Designing a nanobody against a Variovorax adenylate cyclase

The target is a class 3 adenylate cyclase from Variovorax, possibly just one domain of it. The site combines a loop with neighboring strands and helices. All structures and binding outcomes here are computed predictions, not measurements.

Target sequence: MADSSNFPDVLFFIPDIGGFTKFISETEITHSQHIIRELLELLVDSNEIGLEVSEFEGDAVLFFCTTPPTLEELLGQAKKMFLNFHLHLKEKEKGRMCQCGACARMHQLTLKFIAHSGPASTMDIKGHSKFIGKSVIVAHRLLKNTVPAAEYLLVTQETLERLNSRQAPPISFESGSCRYDEIGEVPYRHHSMACYLDELQA

Starting nanobody: QVQLQESGGGLVQAGGSLRLSCAASGSVDSIDITGWYRQAPGKEREFVAAINSEDGTSYADSVKGRFTISRDNAKNTVYLQMNSLKPEDTAVYYCAVQLEDNPWPLYWGQGTQVTVSS

A model of the two together, with the target as the first chain:
């Protein structure tokens, strides 16, 4: 049973913090660790559509679910995480007393979201359940893509075909694709999240 | 921060080939995406091809199969191999990068002219 087409479909949803490498490379490692922990916990606490956490991956959370949402529900979830993320950073910056590199650079952190669905299975490794197969590999490869923006929701074509939705994505979801060795071309749509920042200016 | 120098443009007959180069200097370790864009007279700048730090690539539909993007990390240089050139490929070609540690804004080169004659 090496054929992954017999496995149930899983949605992988990965919020990923941009600018993390530079942020962590600043002095004051204790402060940067606290800030990143708060942000990852905030992403988990913002979950409203029944996503489950598979693992924490440094600057990202690998969420999954087996009951497909609608595109509207997925976008709403991304928007909730996005607004809470940026509100938290804005409020931490207002209240800061520290002038360390990490604290001074909080406004440079960004958030993007990768959604990919496909057949996936789990394997136990020393009591820890981990997803295996092409679908989870594709989801992770898409963390490095070619979208020329910092903050967006990227939804693969395979995901769009599996969502609980009959409508084509709105025009604000631009077409794109990225080709990876051993995987081939992965077509997707992406939707800018930057316009939602205006909702924080009240 | 990052400076980009395009080269390799010129005049070529239809059906011919050119290779564009984008050499990066400065804070090159932070480059995440390098892309090629082009702008014909009277038209908006349009995407051509891009490559990321893990060799993920993408192409505009109009160039798939004819153009190839590649990277030489030792030279901090990204190439655009353009084969089977058409008059419609005539444009100023721009290199642009997006940095991982400062994803805003894109950094642009000065551009190199490509002219494809019938």
């Amino acid at each position: 049973m090496a054929d992954s087409s017999n496995f149930p479909d899983v949605l992988f949803f990965i919020p990923d913090i941009g600018g993390f490498t530079k942020f962590i490379s600043e002095t004051e490692i204790t402060h940067s660790q606290h800030i990143i922990r708060e942000l990852l916990e905030l992403l988990v606490d913002s979950n409203e559509i029944g996503l489950e956490v598979s693992e924490f991956e440094g600057d990202a959370v690998l969420f999954f679910c087996t009951t497909p949402p609608t595109l509207e529900e997925l976008l709403g979830q991304a928007k909730k995480m996005f607004l809470n993320f940026h509100l938290h950073l804005k409020e931490k910056e207002k209240g800061r007393m520290c002038q360390c590199g990490a604290c001074a650079r909080m406004h440079q952190l960004t958030l993007k979201f990768i959604a990919h669905s496909g057949p996936a299975s789990t394997m136990d490794i020393k009591g820890h359940s981990k997803f295996i197969g092409k679908s989870v590999i594709v989801a992770h490869r898409l963390l490095k893509n070619t979208v020329p923006a910092a903050e967006y929701l990227l939804v693969t074509q395979e995901t769009l075909e599996r969502l609980n939705s009959r409508q084509a994505p709105p025009i604000s979801f631009e077409s794109g694709s990225c080709r990876y060795d051993e995987i081939g071309e992965v077509p997707y749509r992406h939707h800018s999240m930057a316009c939602y920042l205006d909702e924080l200016q009240a | 921060q990052v400076q980009l120098q395009e080269s390799g443009g010129g005049l070529v007959q239809a059906g011919g080939s050119l290779r564009l180069s984008c050499a990066a200097s400065g804070s090159v370790d932070s480059i995440d995406i390098t892309g090629w864009y082009r702008q014909a007279p009277g038209k908006e700048r349009e995407f051509v091809a891009a490559i990321n730090s893990e060799d993920g690539t993408s192409y505009a539909d109009s160039v798939k199969g004819r153009f190839t993007i590649s990277r030489d990390n030792a030279k901090n240089t990204v190439y655009l191999q353009m084969n089977s050139l058409k008059p419609e490929d005539t444009a100023v070609y721009y290199c642009a990068v997006q940095l991982e540690d400062n994803p805003w804004p894109l950094y642009w080169g000065q551009g190199t002219q490509v002219t494809v004659s019938s």

Numbering runs sequentially along each chain, not by an antibody scheme. At the start, the binder's CDR1, CDR2 and CDR3 loops meet the target loop from Lys144 to Ala150, and CDR2 also touches the target strand at Arg179. Each trial changes the binder in the reference, the best design so far.

Q: What happens with Ala50Gln and Ser53Gln in CDR2?

A: The calculation disfavors them. Ala50 rests against target Thr146 and Ser53 grazes target Lys144, but the variant has no reliable pose. Glutamine may be too large at 50, though neither change is tested alone.

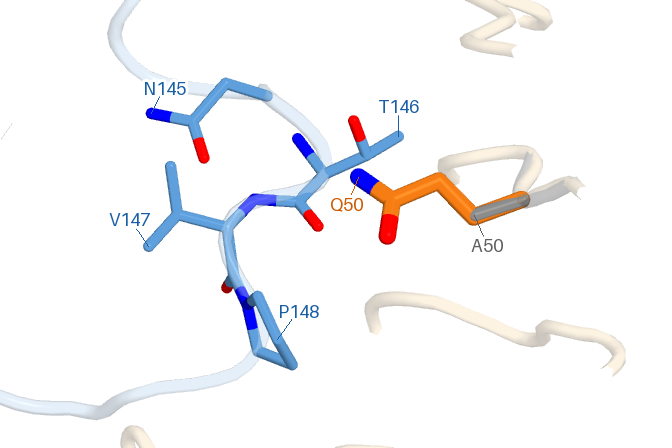
Ala50Gln is overlaid on the reference pose near target Asn145 to Pro148, with the old side chain gray, the new one orange and target residues blue. Here and below, any dashes link polar atoms that lie close in one sampled model; a bond that most other predictions lack is treated as absent in the text.

Q: How do Ile33His in CDR1 and Asp101Gln and Trp104Val in CDR3 fare?

A: They are disfavored. The original residues touch target Thr146, Lys22 and, lightly, Ala150, respectively. The variant cannot be placed with confidence, so the cause stays open.

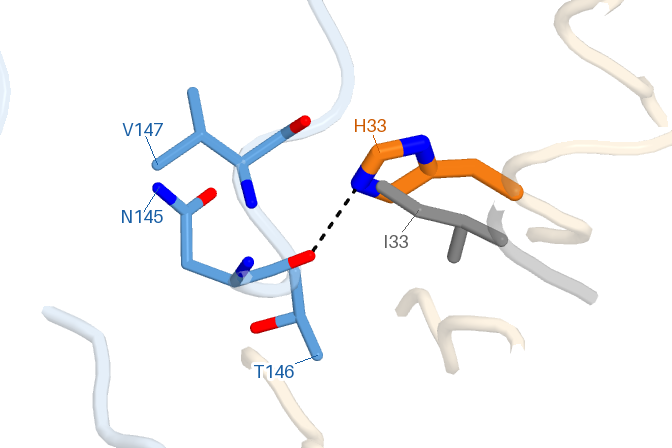
Ile33His is shown with target Asn145, Thr146 and Val147.

Q: What about Asp32Gly in CDR1 with Pro103Leu and Trp104Arg in CDR3?

A: The calculation favors this set, which becomes the reference. Gly32 gives up a salt bridge to target Lys144, Leu103 only brushes the target where proline packed against Ala150, and Arg104 finds no lasting partner. Binder Asp101 shifts from target Lys22 to a backbone hydrogen bond with Gly19. These contacts do not clearly explain the gain.

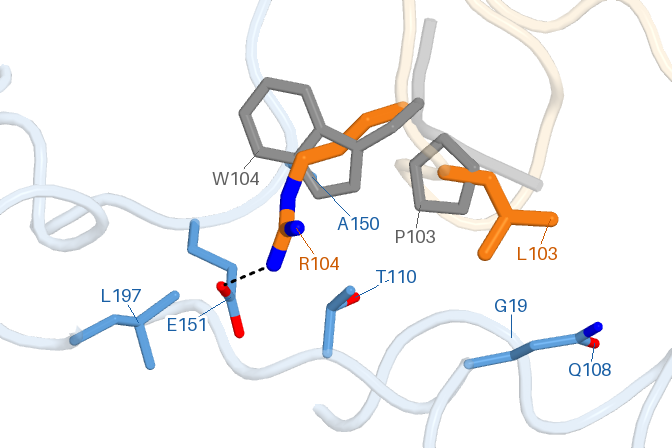
Pro103Leu and Trp104Arg appear with target Gly19, Gln108, Thr110, Ala150 and Glu151.

Q: What follows from Ser58Tyr in CDR2 and Asn102Asp in CDR3?

A: The pair is strongly disfavored, and no dependable pose emerges. Ser58 hydrogen-bonds to target Thr146 and the Ser177 backbone, while Asn102 lies against target Ala150. A bulky ring may not fit the serine's place, but the added charge could also matter.

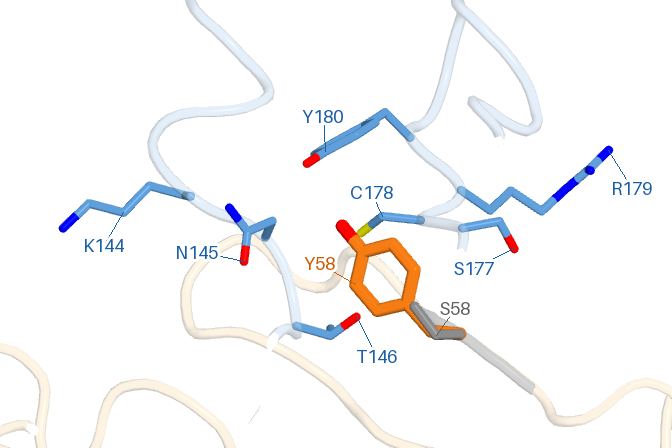
Ser58Tyr is overlaid on the reference pose near target Thr146 and Ser177.

Q: What does Leu106Pro do in CDR3?

A: The calculation is indifferent, and the reference stays. Proline loses leucine's packing against target Pro148, and binder Asp101 leaves target Gly19. Both contacts seem dispensable here.

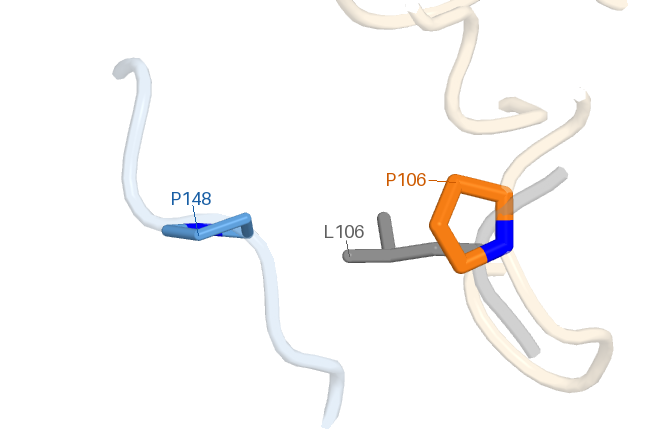
Leu106Pro is shown beside target Pro148.

Q: And Leu106Lys at the same position?

A: This change is disfavored. Lysine hardly reaches target Pro148, and binder Ser58 loses its Thr146 packing and Ser177 hydrogen bond. Since proline sheds the Pro148 contact without cost, the new charge or the disturbance at Ser58 is a likelier cause.

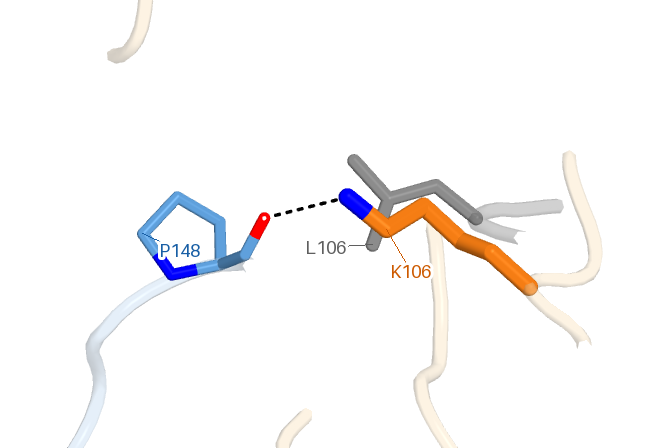
Leu106Lys is shown beside target Pro148.

Q: How does Ile33His fare alone?

A: It is favored and joins the reference. Isoleucine only packs against target Thr146, whereas histidine also reaches Val147 and hydrogen-bonds to the Thr146 backbone. A polar ring plausibly suits a loop with exposed backbone. Binder Asp101 also gains a salt bridge to target Lys22.

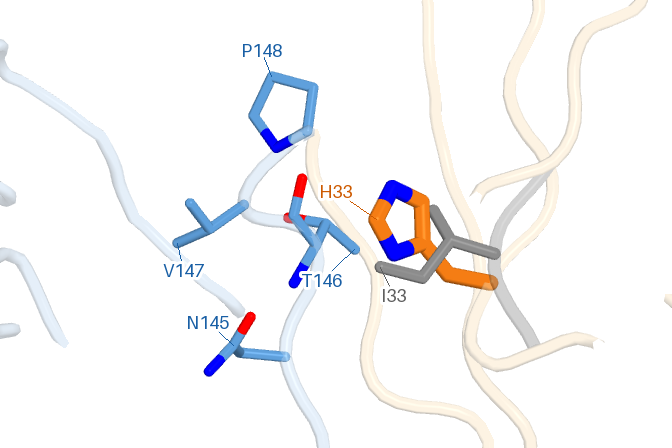
Ile33His appears with target Asn145 to Pro148.

Q: What comes of Gly56Ala in CDR2 with Gln98Arg in CDR3?

A: The calculation strongly disfavors them. Ala56 adds packing against target Tyr180, while Arg98 moves glutamine's hydrogen bond from the target's Ala149 backbone to that of Pro148. The salt bridge from binder Glu54 to target Arg141 disappears, suggesting a wider shift across the site.

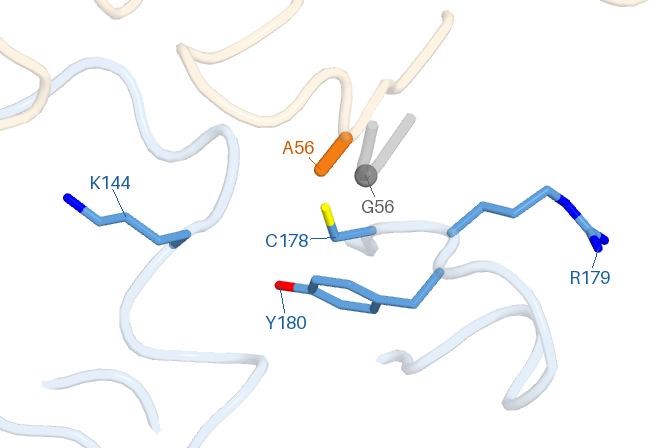
Gly56Ala is shown with target Lys144, Cys178, Arg179 and Tyr180.

Q: What is the effect of His33Val?

A: Valine is strongly disfavored. It still touches target Thr146 but loses the Val147 packing and the backbone hydrogen bond. It is probably too short to cover this stretch of loop.

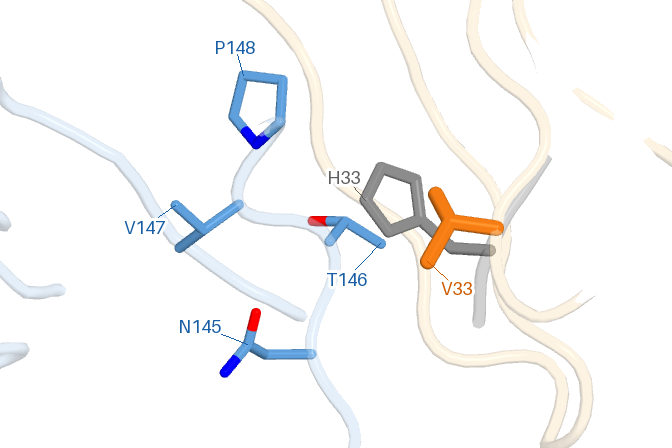
His33Val appears with target Asn145 to Pro148.

Q: How is Ile51Leu in CDR2 received?

A: The calculation disfavors it heavily and finds no trustworthy pose. Ile51 only skims target Thr146, so contacts do not explain this. Its branched shape may support CDR2 from within.

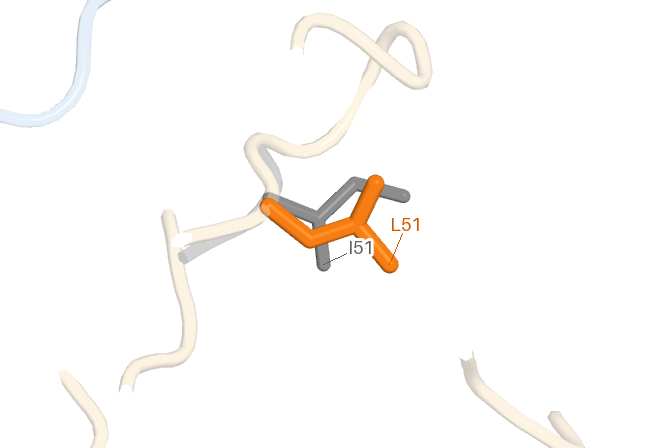
Ile51Leu is shown with no target residue near enough to draw.

Q: What happens with Glu54Asp in CDR2 and Leu103Pro in CDR3?

A: Strongly favored, the pair gives a new reference. Asp54 keeps glutamate's salt bridge to target Arg141 and its packing against Lys144. The restored Pro103 sits against target Thr110 and Ala150, where leucine only grazed Thr110. Binder Arg104 now hydrogen-bonds to the target backbone at His107 and Leu109. Proline's rigidity may position it, though the two changes share the credit.

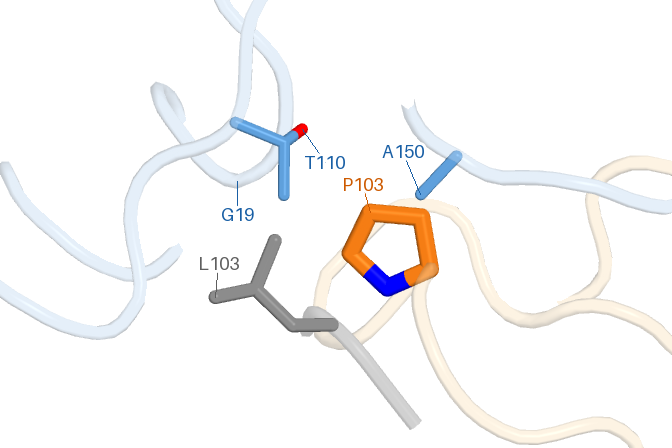
Leu103Pro is shown near target Gly19, Thr110 and Ala150, with the old binder overlaid on the new pose.

Q: What about Ser53Asp and Gly56Ala in CDR2?

A: The calculation has no preference, so the reference holds. Asp53 gains a salt bridge to target Lys144 and Ala56 meets target Tyr180, but binder Asn52 and Ser58 lose packing against Lys144 and Thr146. Gains and losses may cancel. Alanine's acceptance here casts suspicion on Gln98Arg in the earlier pair.

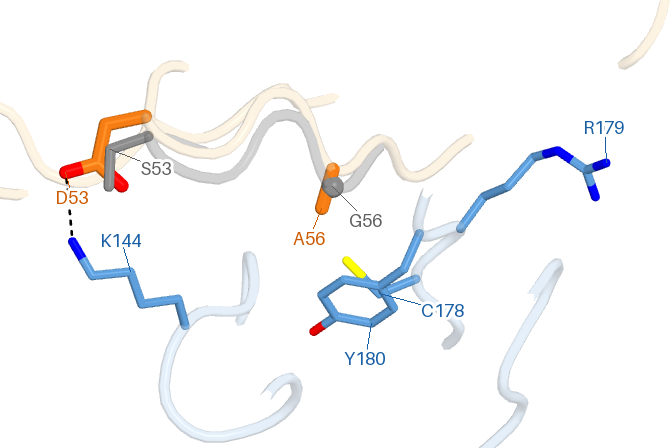
Gly56Ala and Ser53Asp appear with target Lys144, Cys178, Arg179 and Tyr180.

Q: How do His33Ile, Asp54Glu and Gly56Ala fare together?

A: They come out about level, and none is kept. Ile33 retains target Thr146 but loses histidine's backbone hydrogen bond, by now made to Val147. Glu54 preserves the Arg141 salt bridge, and Ala56 again meets Tyr180. Neither histidine nor the shorter acid appears essential in this setting.

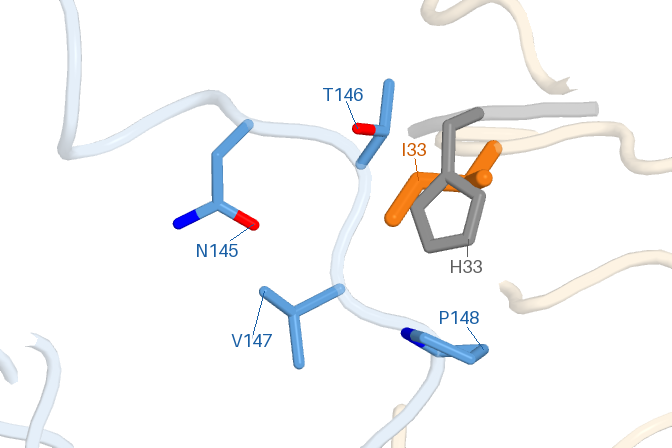
His33Ile is shown with target Asn145 to Pro148.

Q: What follows from Ala50Gly, Gly56Phe and Thr57Asp in CDR2?

A: They are strongly disfavored, leaving no credible pose. In the reference, Ala50 touches target Thr146, Gly56 lies close to the target strand, and Thr57 pairs backbone to backbone with target Arg179. Phenylalanine could crowd that pairing, but no change is isolated.

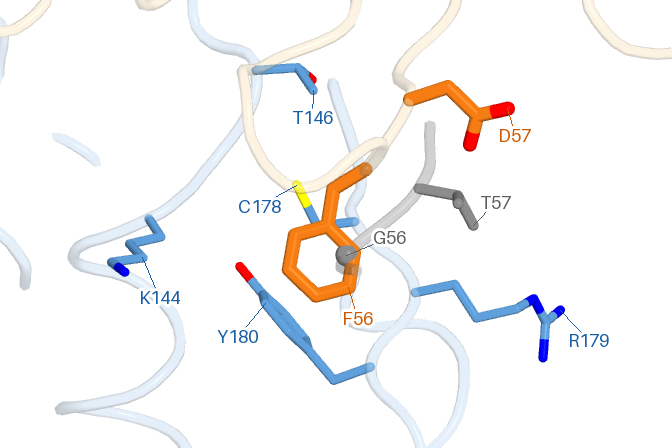
Gly56Phe and Thr57Asp appear with target Thr146, Cys178, Arg179 and Tyr180.

Q: What do Asp54Ile in CDR2 and Pro103Leu in CDR3 do?

A: The calculation disfavors them. Ile54 packs against target Arg141, Lys144 and Tyr180 but cannot form a salt bridge. Leu103 loses target Ala150, and binder Arg104 loses its hydrogen bonds to His107 and Leu109. This fits proline supporting Arg104, although the missing acid may contribute.

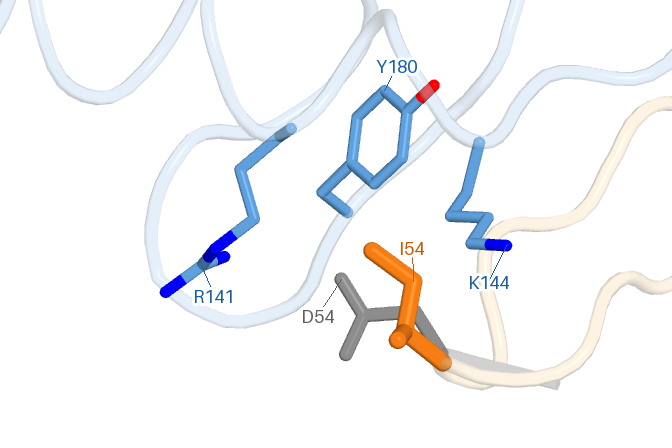
Asp54Ile is shown with target Arg141, Lys144 and Tyr180.

Q: What about Ser58Gln in CDR2 with Arg104Leu in CDR3?

A: This pair is heavily disfavored. Gln58 keeps the hydrogen bond to target Thr146 but not the one to Ser177. Leu104 only brushes the target loop, giving up arginine's backbone hydrogen bonds and its salt bridge to target Glu151. Either loss could matter.

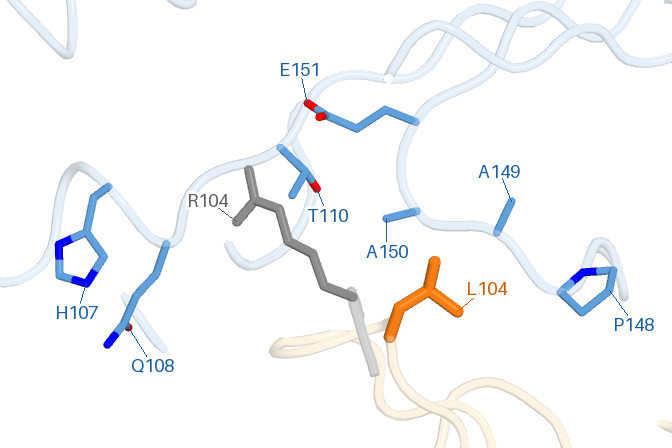
Arg104Leu appears with target His107, Thr110, Ala150 and Glu151.

Q: How do Ser53Arg and Thr57Ala in CDR2 fare with Gln98Thr in CDR3?

A: The calculation strongly disfavors them and yields no reliable pose. Arg53 might repel target Lys144, and Thr98 may be too short for glutamine's bond to target Ala149. Alanine could still pair with the Arg179 backbone, but it favors strands less than threonine does.

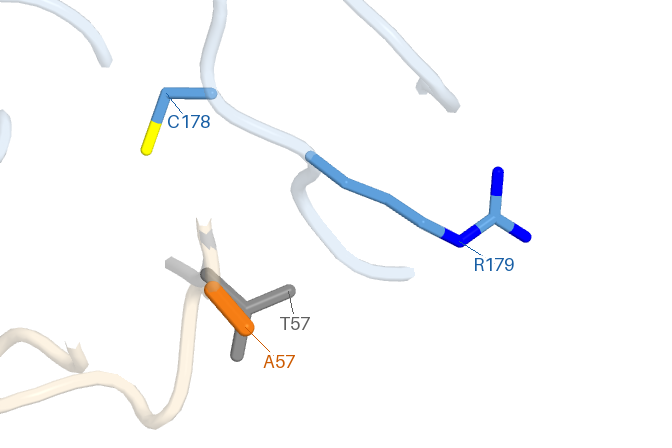
Thr57Ala is overlaid on the reference pose beside target Cys178 and Arg179.

The best design overall is the reference set by Glu54Asp and Leu103Pro. It differs from the start by Asp32Gly, Ile33His, Glu54Asp and Trp104Arg, is strongly favored over it, and has a confidently predicted interface.

Final nanobody: QVQLQESGGGLVQAGGSLRLSCAASGSVDSIGHTGWYRQAPGKEREFVAAINSDDGTSYADSVKGRFTISRDNAKNTVYLQMNSLKPEDTAVYYCAVQLEDNPRPLYWGQGTQVTVSS

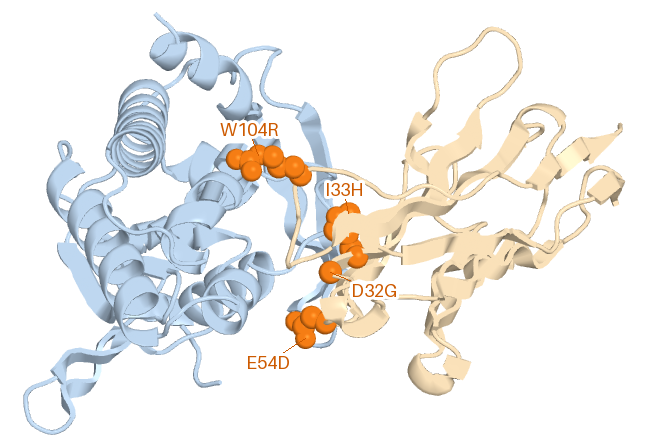
The final complex shows the target in pale blue, the binder in pale orange and side chains that differ from the start as orange spheres.

The predictions favor a binder that surrounds the target loop from Lys144 to Ala150. His33 covers target Thr146 and Val147, with isoleucine an alternative in some settings. Small Ala50 and Ser58 fit against Thr146, while Asn52 and Gln98 hydrogen-bond to the loop's backbone and Thr57 pairs with the strand at Arg179.

They also favor complementary charges: an acid at binder position 54 for target Arg141, Glu100 for Lys144, and framework Lys64 for Glu185. In CDR3, Pro103 with Arg104 engages target His107, Leu109, Thr110, Ala150 and Glu151.

The clearest things to avoid are valine at binder position 33, leucine at 51 and lysine at 106. On weaker evidence from combined changes, the predictions also discourage bulky side chains at 50, 56 and 58, replacing Gln98, and hydrophobic substitutes for the charges at 54 and 104.